# Reading a minibinder's interface with mRNA interferase

The target is mRNA interferase: MDFPKKGEIWLVSLEPVVGHEIGKTRPALVISNDRNNLFAETVTVLPITSKTEKIYPFEVFLPSEETHLSKDSKVKCNQIRTIDKKRLINFVSALLPEKLEKVEKALLIHLDIN

The starting minibinder: MSEAARQRRMKILRELIRYYSRELRAQLRELRRTKKGSPEWKLIRALIKIARRIIRAGKADLAELEAQ

A model of the two together, with the target as the first chain:
């Protein structure tokens, strides 16, 4: 039984989009829990971009050394998406727990959860 | 990539392999204590498969970097 795991980076298809939503085919971080990831038809992801000029509190910098991506990047917790698993193209890498925890904290900031 | 970046990536890959190898061993122990066919058993088996995928991919990447 093969499924995406929380903390994994996958190449995903995010088209079509509306307005200022992040689209394209791009890396994204799976943030949904593993029971969902196993049993549901959808997963929740956070898009990743190489546009790292500014890092807001709801974003986390990801050095290329940690991600198996060709460039330094950041995850954008404010662009959280629930997508069909069929949009997952291929596994890229997984974050270590320390970095995943930082992303979870940044997501809580975006969601205003104390 | 630079030699410094190559060395940093190799260090991260070794940490990742070590972490998921510990996870795999823990998951194998928990599987033995879990009722076969239960939802928990199916989840643990799937997590074992994921840990093996991550370890295998990390080892392949590490070997490629070591050959450079």
């Amino acid at each position: 039984m093969d499924f995406p795991k929380k903390g994994e980076i996958w190449l995903v298809s995010l088209e079509p989009v509306v307005g200022h939503e992040i689209g394209k085919t791009r890396p994204a971080l799976v943030i949904s829990n593993d029971r969902n990831n196993l049993f549901a038809e959808t997963v929740t992801v956070l898009p990743i971009t190489s546009k790292t000029e500014k890092i807001y509190p709801f974003e986390v910098f990801l050095p290329s050394e940690e991600t198996h991506l060709s460039k330094d990047s950041k995850v954008k917790c404010n662009q959280i998406r629930t997508i069909d698993k069929k949009r997952l193209i291929n596994f890229v890498s997984a974050l270590l727990p320390e970095k995943l925890e930082k992303v979870e904290k940044a997501l809580l900031i975006h969601l205003d959860i104390n | 990539m630079s030699e410094a970046a190559r060395q940093r990536r190799m260090k991260i890959l070794r940490e990742l392999i070590r972490y998921y190898s510990r996870e795999l061993r823990a998951q194998l122990r928990e599987l033995r204590r879990t009722k076969k066919g239960s939802p928990e058993w199916k989840l643990i088996r799937a997590l074992i498969k994921i840990a093996r995928r991550i370890i295998r991919a990390g080892k392949a990447d590490l070997a490629e970097l070591e050959a450079q």

Every structure here, and every verdict on whether a change strengthens binding, weakens it or leaves it alone, comes from computation rather than measurement.

## Helix 2 at target F39 and the N-terminal acids

Trial 1: What does P39E do in the binder's helix 2, where proline only grazes target R35 and F39?

Prediction: It is helpful, and this variant becomes the current lead. The glutamate rests against target F39, while binder L16 picks up target A94 and L96, and binder L43 reaches target R35. Glutamate may suit this stretch of helix better than proline, letting the whole binder settle.

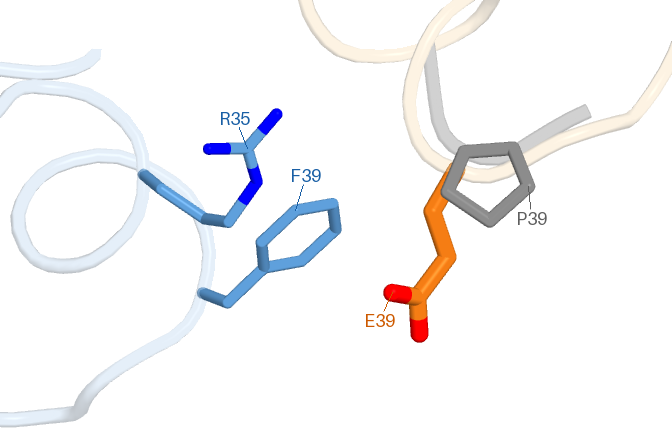
P39E beside target R35 and F39, with the old side chain gray, the new one orange and target residues blue. Here and below, any dashes link polar atoms that lie close in one sampled model; only those that persist from model to model count as bonds in the text.

Trial 2: Binder R53, on helix 2, forms salt bridges with target D2 and E8 and leans on F91. How does R53H fare?

Prediction: The change is very harmful, leaving no reliable bound arrangement. Histidine is shorter and mostly neutral, so it probably cannot engage both acids.

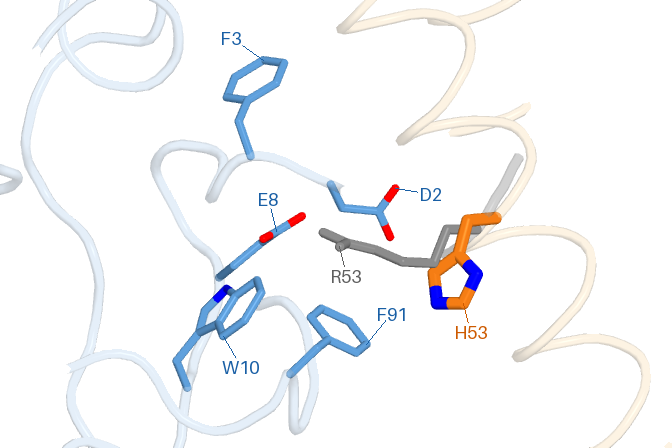
R53H among target D2, F3, E8, W10 and F91.

## Helix 1 at target P97

Trial 3: On helix 1, binder Y19 lies against target P97. What comes of Y19F?

Prediction: It is strongly harmful, and the binder's placement becomes uncertain. Only a hydroxyl is removed, which suggests that group matters, although the contacts do not show why.

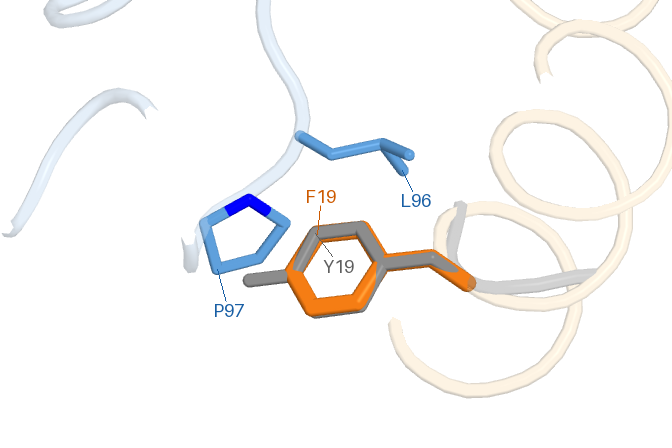
Y19F, overlaid on the earlier design's pose, near target L96 and P97.

Trial 4: What about Y19M at the same contact with target P97?

Prediction: This too is very harmful, with no dependable docking. Aromatic rings stack well on proline, and a flexible methionine may be a poor substitute, though phenylalanine shows that a ring alone is not enough.

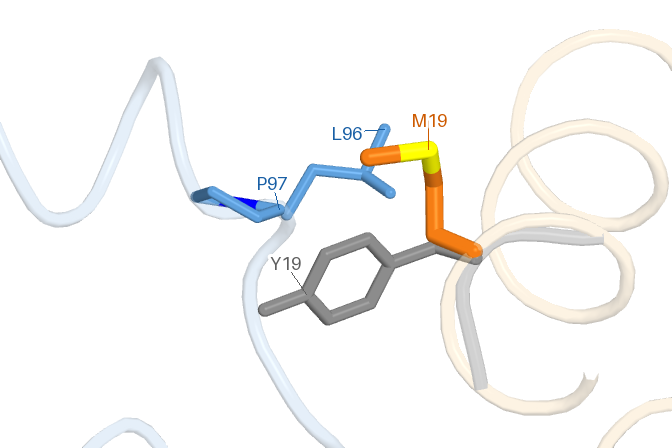
Y19M, overlaid on the earlier design's pose, near target L96 and P97.

## Helix 2 from target R35 to F91

Trial 5: Binder E40 forms a salt bridge with target R35. What happens with E40R?

Prediction: Reversing the charge is severely harmful, and no clear binding mode emerges. An attraction has probably become repulsion between two arginines.

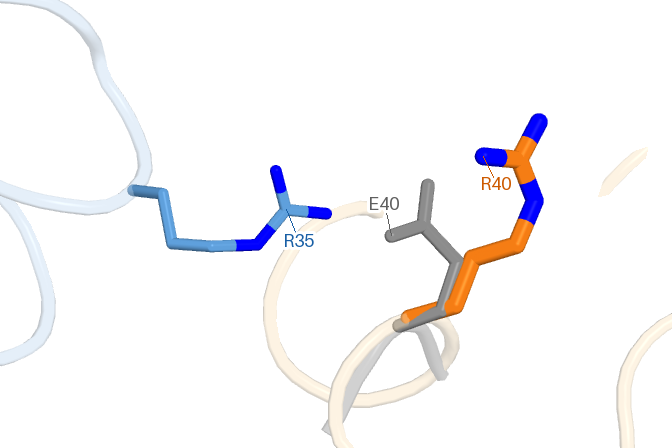
E40R, overlaid on the earlier design's pose, beside target R35.

Trial 6: How does L47W play out, where the binder's leucine nestles against target F3, K5 and D34?

Prediction: Tryptophan is very harmful, and the complex can no longer be modelled with confidence. Its double ring is probably too bulky for the space.

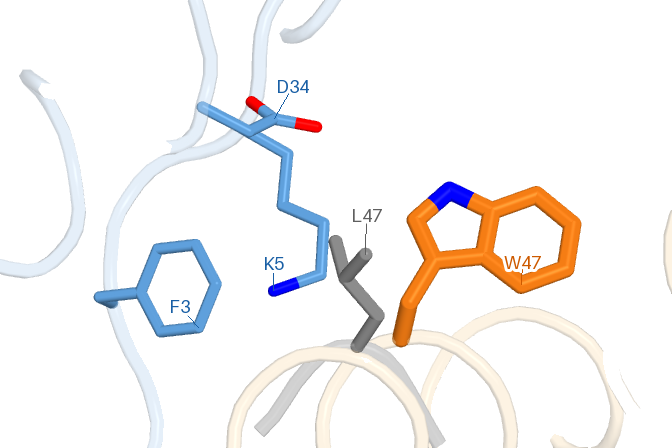
L47W with target F3, K5 and D34.

Trial 7: Farther along helix 2, binder A57 just brushes target F91. What does A57H do?

Prediction: The change is helpful and joins the current lead. Histidine packs against F91, while binder R53 gives up its own contact there. The ring likely covers aromatic surface that alanine can hardly reach.

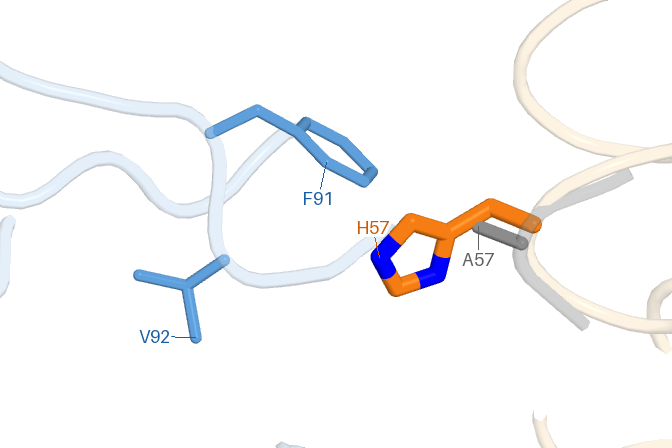
A57H near target F91 and V92.

## Helix 1 along target A94 to P97 and E65

Trial 8: What follows from Y19L, replacing the binder tyrosine that rests on target P97?

Prediction: Leucine is strongly harmful. It still touches P97, so that contact does not explain the loss. All three replacements lack tyrosine's hydroxyl-bearing ring, which may be needed whole.

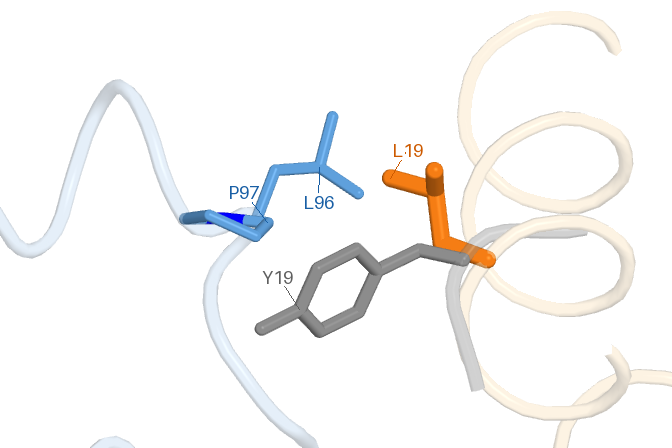
Y19L beside target L96 and P97.

Trial 9: Binder R8 lies along target E65 and forms a salt bridge with it. How does R8V compare?

Prediction: It is very harmful. Valine still touches E65, but the salt bridge disappears, and binder L43 loses target R35. The charge pairing seems to be what counts here.

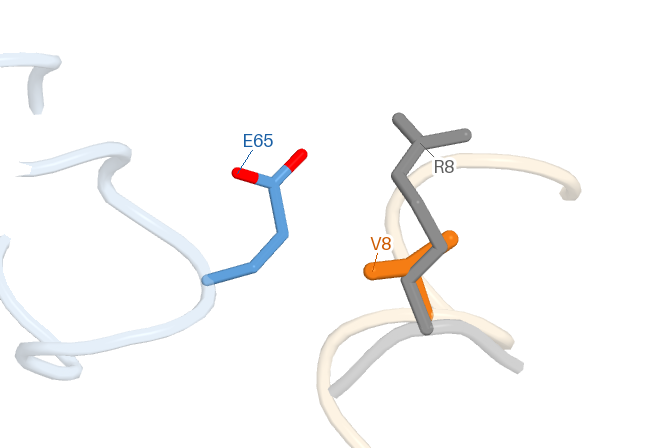
R8V next to target E65.

Trial 10: Binder L16 sits against target A94 and L96. What is the effect of L16F?

Prediction: The swap is severely harmful and leaves the binder without a well-defined position. A rigid, larger ring may hold helix 1 away from the target.

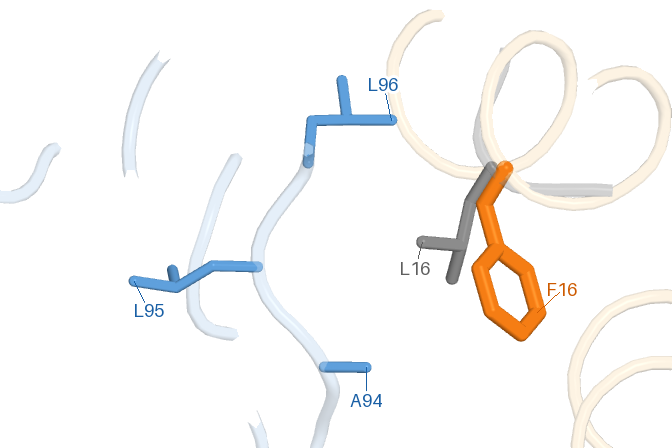
L16F, overlaid on the earlier design's pose, with target A94, L95 and L96.

## The target helices around R35 and E65

Trial 11: On helix 2, binder L43 touches target D34, R35 and L38. What is the effect of L43F?

Prediction: Here phenylalanine is helpful, and the current lead keeps it. It meets the same target residues, perhaps covering them more fully. Elsewhere, binder R9 gains a hydrogen bond to the backbone of target L69.

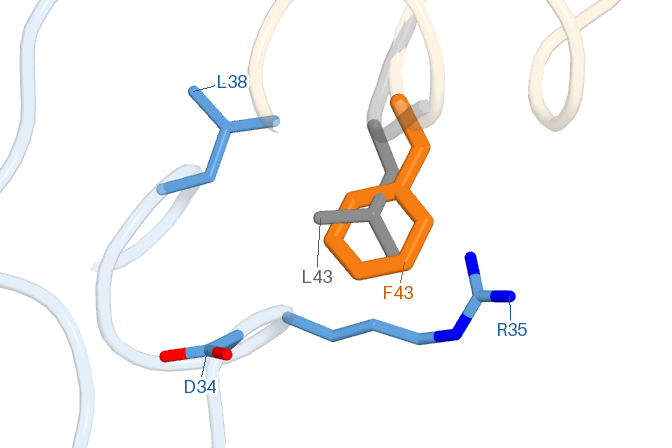
L43F against target D34, R35 and L38.

Trial 12: Early in helix 1, binder A5 scarcely reaches target E65. How does A5K fare?

Prediction: Lysine is helpful and is carried forward. It hydrogen-bonds to target S64 and lies along E65, while binder R9 adds a hydrogen bond to the S64 backbone and contact with target H68. A long, positive side chain plausibly suits this acidic patch.

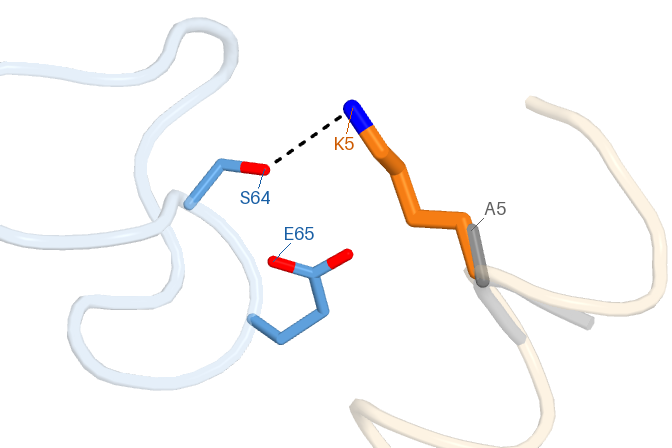
A5K beside target S64 and E65.

Trial 13: Back on helix 2, what does E40W do to the binder's salt bridge with target R35?

Prediction: The change is very harmful. Tryptophan finds no lasting contact with the target, so apparently nothing repays the lost charge pair.

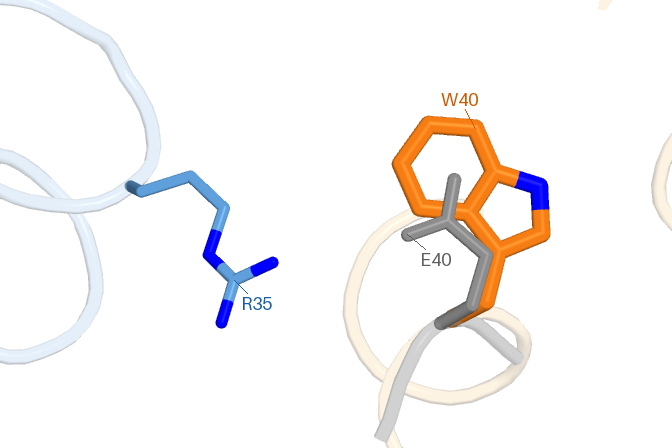
E40W near target R35.

Trial 14: With binder E40 still paired to target R35, how does E40R behave in the updated current lead?

Prediction: Once again it is strongly harmful. Arginine forms no stable contact with the target, supporting the inference that this position needs a negative charge.

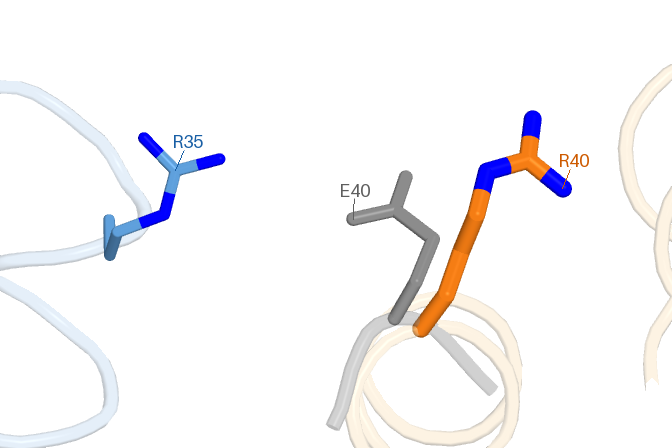
E40R near target R35.

## The middle of helix 2 and the start of helix 1

Trial 15: On helix 2, binder I50 touches target D2, F3 and K5. What comes of I50G?

Prediction: It is harmless but brings no gain, so the current lead stands. Glycine only skims target K5 and E8. Meanwhile binder R9 hydrogen-bonds to target H68, and binder E39 and R53 gain packing against target F39 and F91 respectively, which may offset the lost side chain.

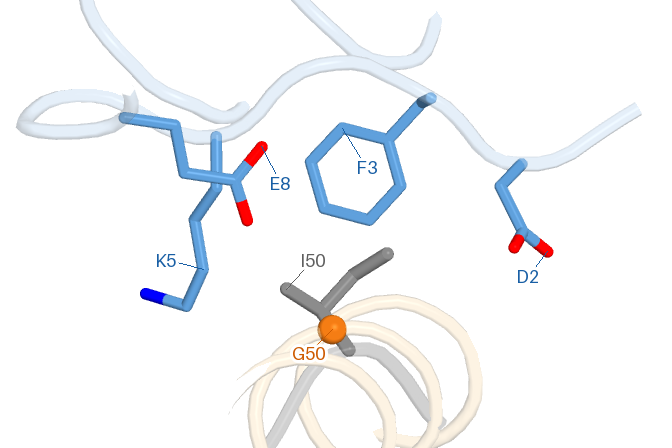
I50G among target D2, F3, K5 and E8.

Trial 16: The binder's own K5 hydrogen-bonds to target S64 and rests on E65. What happens with K5G?

Prediction: Glycine is harmful, so lysine stays. The hydrogen bond goes and only a faint touch on E65 remains. Like alanine, glycine is presumably too short to engage this patch.

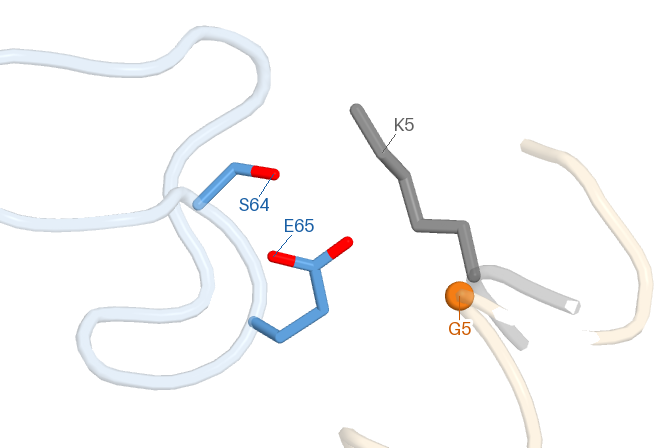
Binder change K5G beside target S64 and E65.

Trial 17: Binder Q7, on helix 1, has no consistent partner on the target. What does Q7K do?

Prediction: The change is harmless, doing about as well as the current lead, and is not adopted. Lysine finds no partner either, suggesting that added positive charge helps only where it can reach the target.

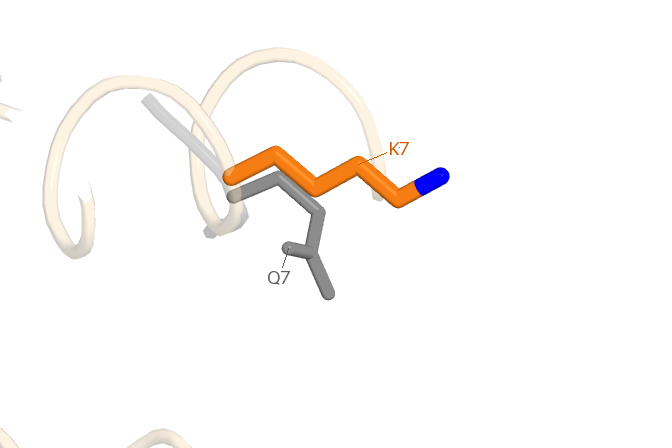
Q7K, with no target residue close enough to draw.

Trial 18: How does I50A fare, where the binder's isoleucine meets target D2, F3 and K5?

Prediction: Alanine is helpful and enters the current lead. It keeps contact with target F3 and K5, and binder R53 regains target F91. Both small replacements restore that R53 contact, so isoleucine may crowd the site. Alanine probably outdoes glycine because it retains some packing and favors a helix.

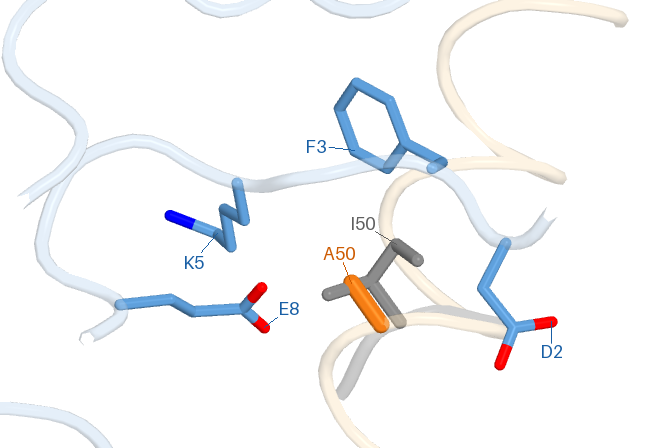
I50A among target D2, F3, K5 and E8.

## The whole interface

The best design overall carries A5K + P39E + L43F + I50A + A57H. It is predicted to bind far better than the start, and its interface is modelled with confidence.

Its sequence: MSEAKRQRRMKILRELIRYYSRELRAQLRELRRTKKGSEEWKFIRALIKAARRIIRHGKADLAELEAQ

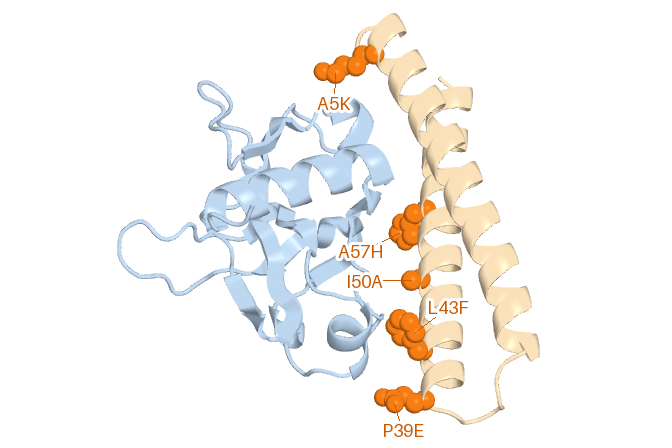
The final complex, with the target pale blue, the binder pale orange and side chains that differ from the start as orange spheres.

So what does this target want? The predictions favor matched charges on both binder helices. On helix 1, long positive side chains suit an acidic patch: binder K5 pairs with target D72 in the final model, binder R8 pairs with target E65, and binder R9 hydrogen-bonds to target S64 and L69. On helix 2, they favor glutamate at 40 facing target R35, and arginine at 53 spanning target D2 and E8.

Around those charges, the preferred size varies by position. Rings are favored at binder 43, over target D34, R35 and L38, and at binder 57, against target F91. Binder 19 does best as tyrosine on target P97, and binder 39 as glutamate on target F39. Leucine suits binder 16 and 47, and a small alanine suits 50.

The predictions argue against breaking the salt bridges at binder 8, 40 and 53, stripping the side chain from 5, replacing the tyrosine at 19, or putting bulky aromatics at 16 and 47.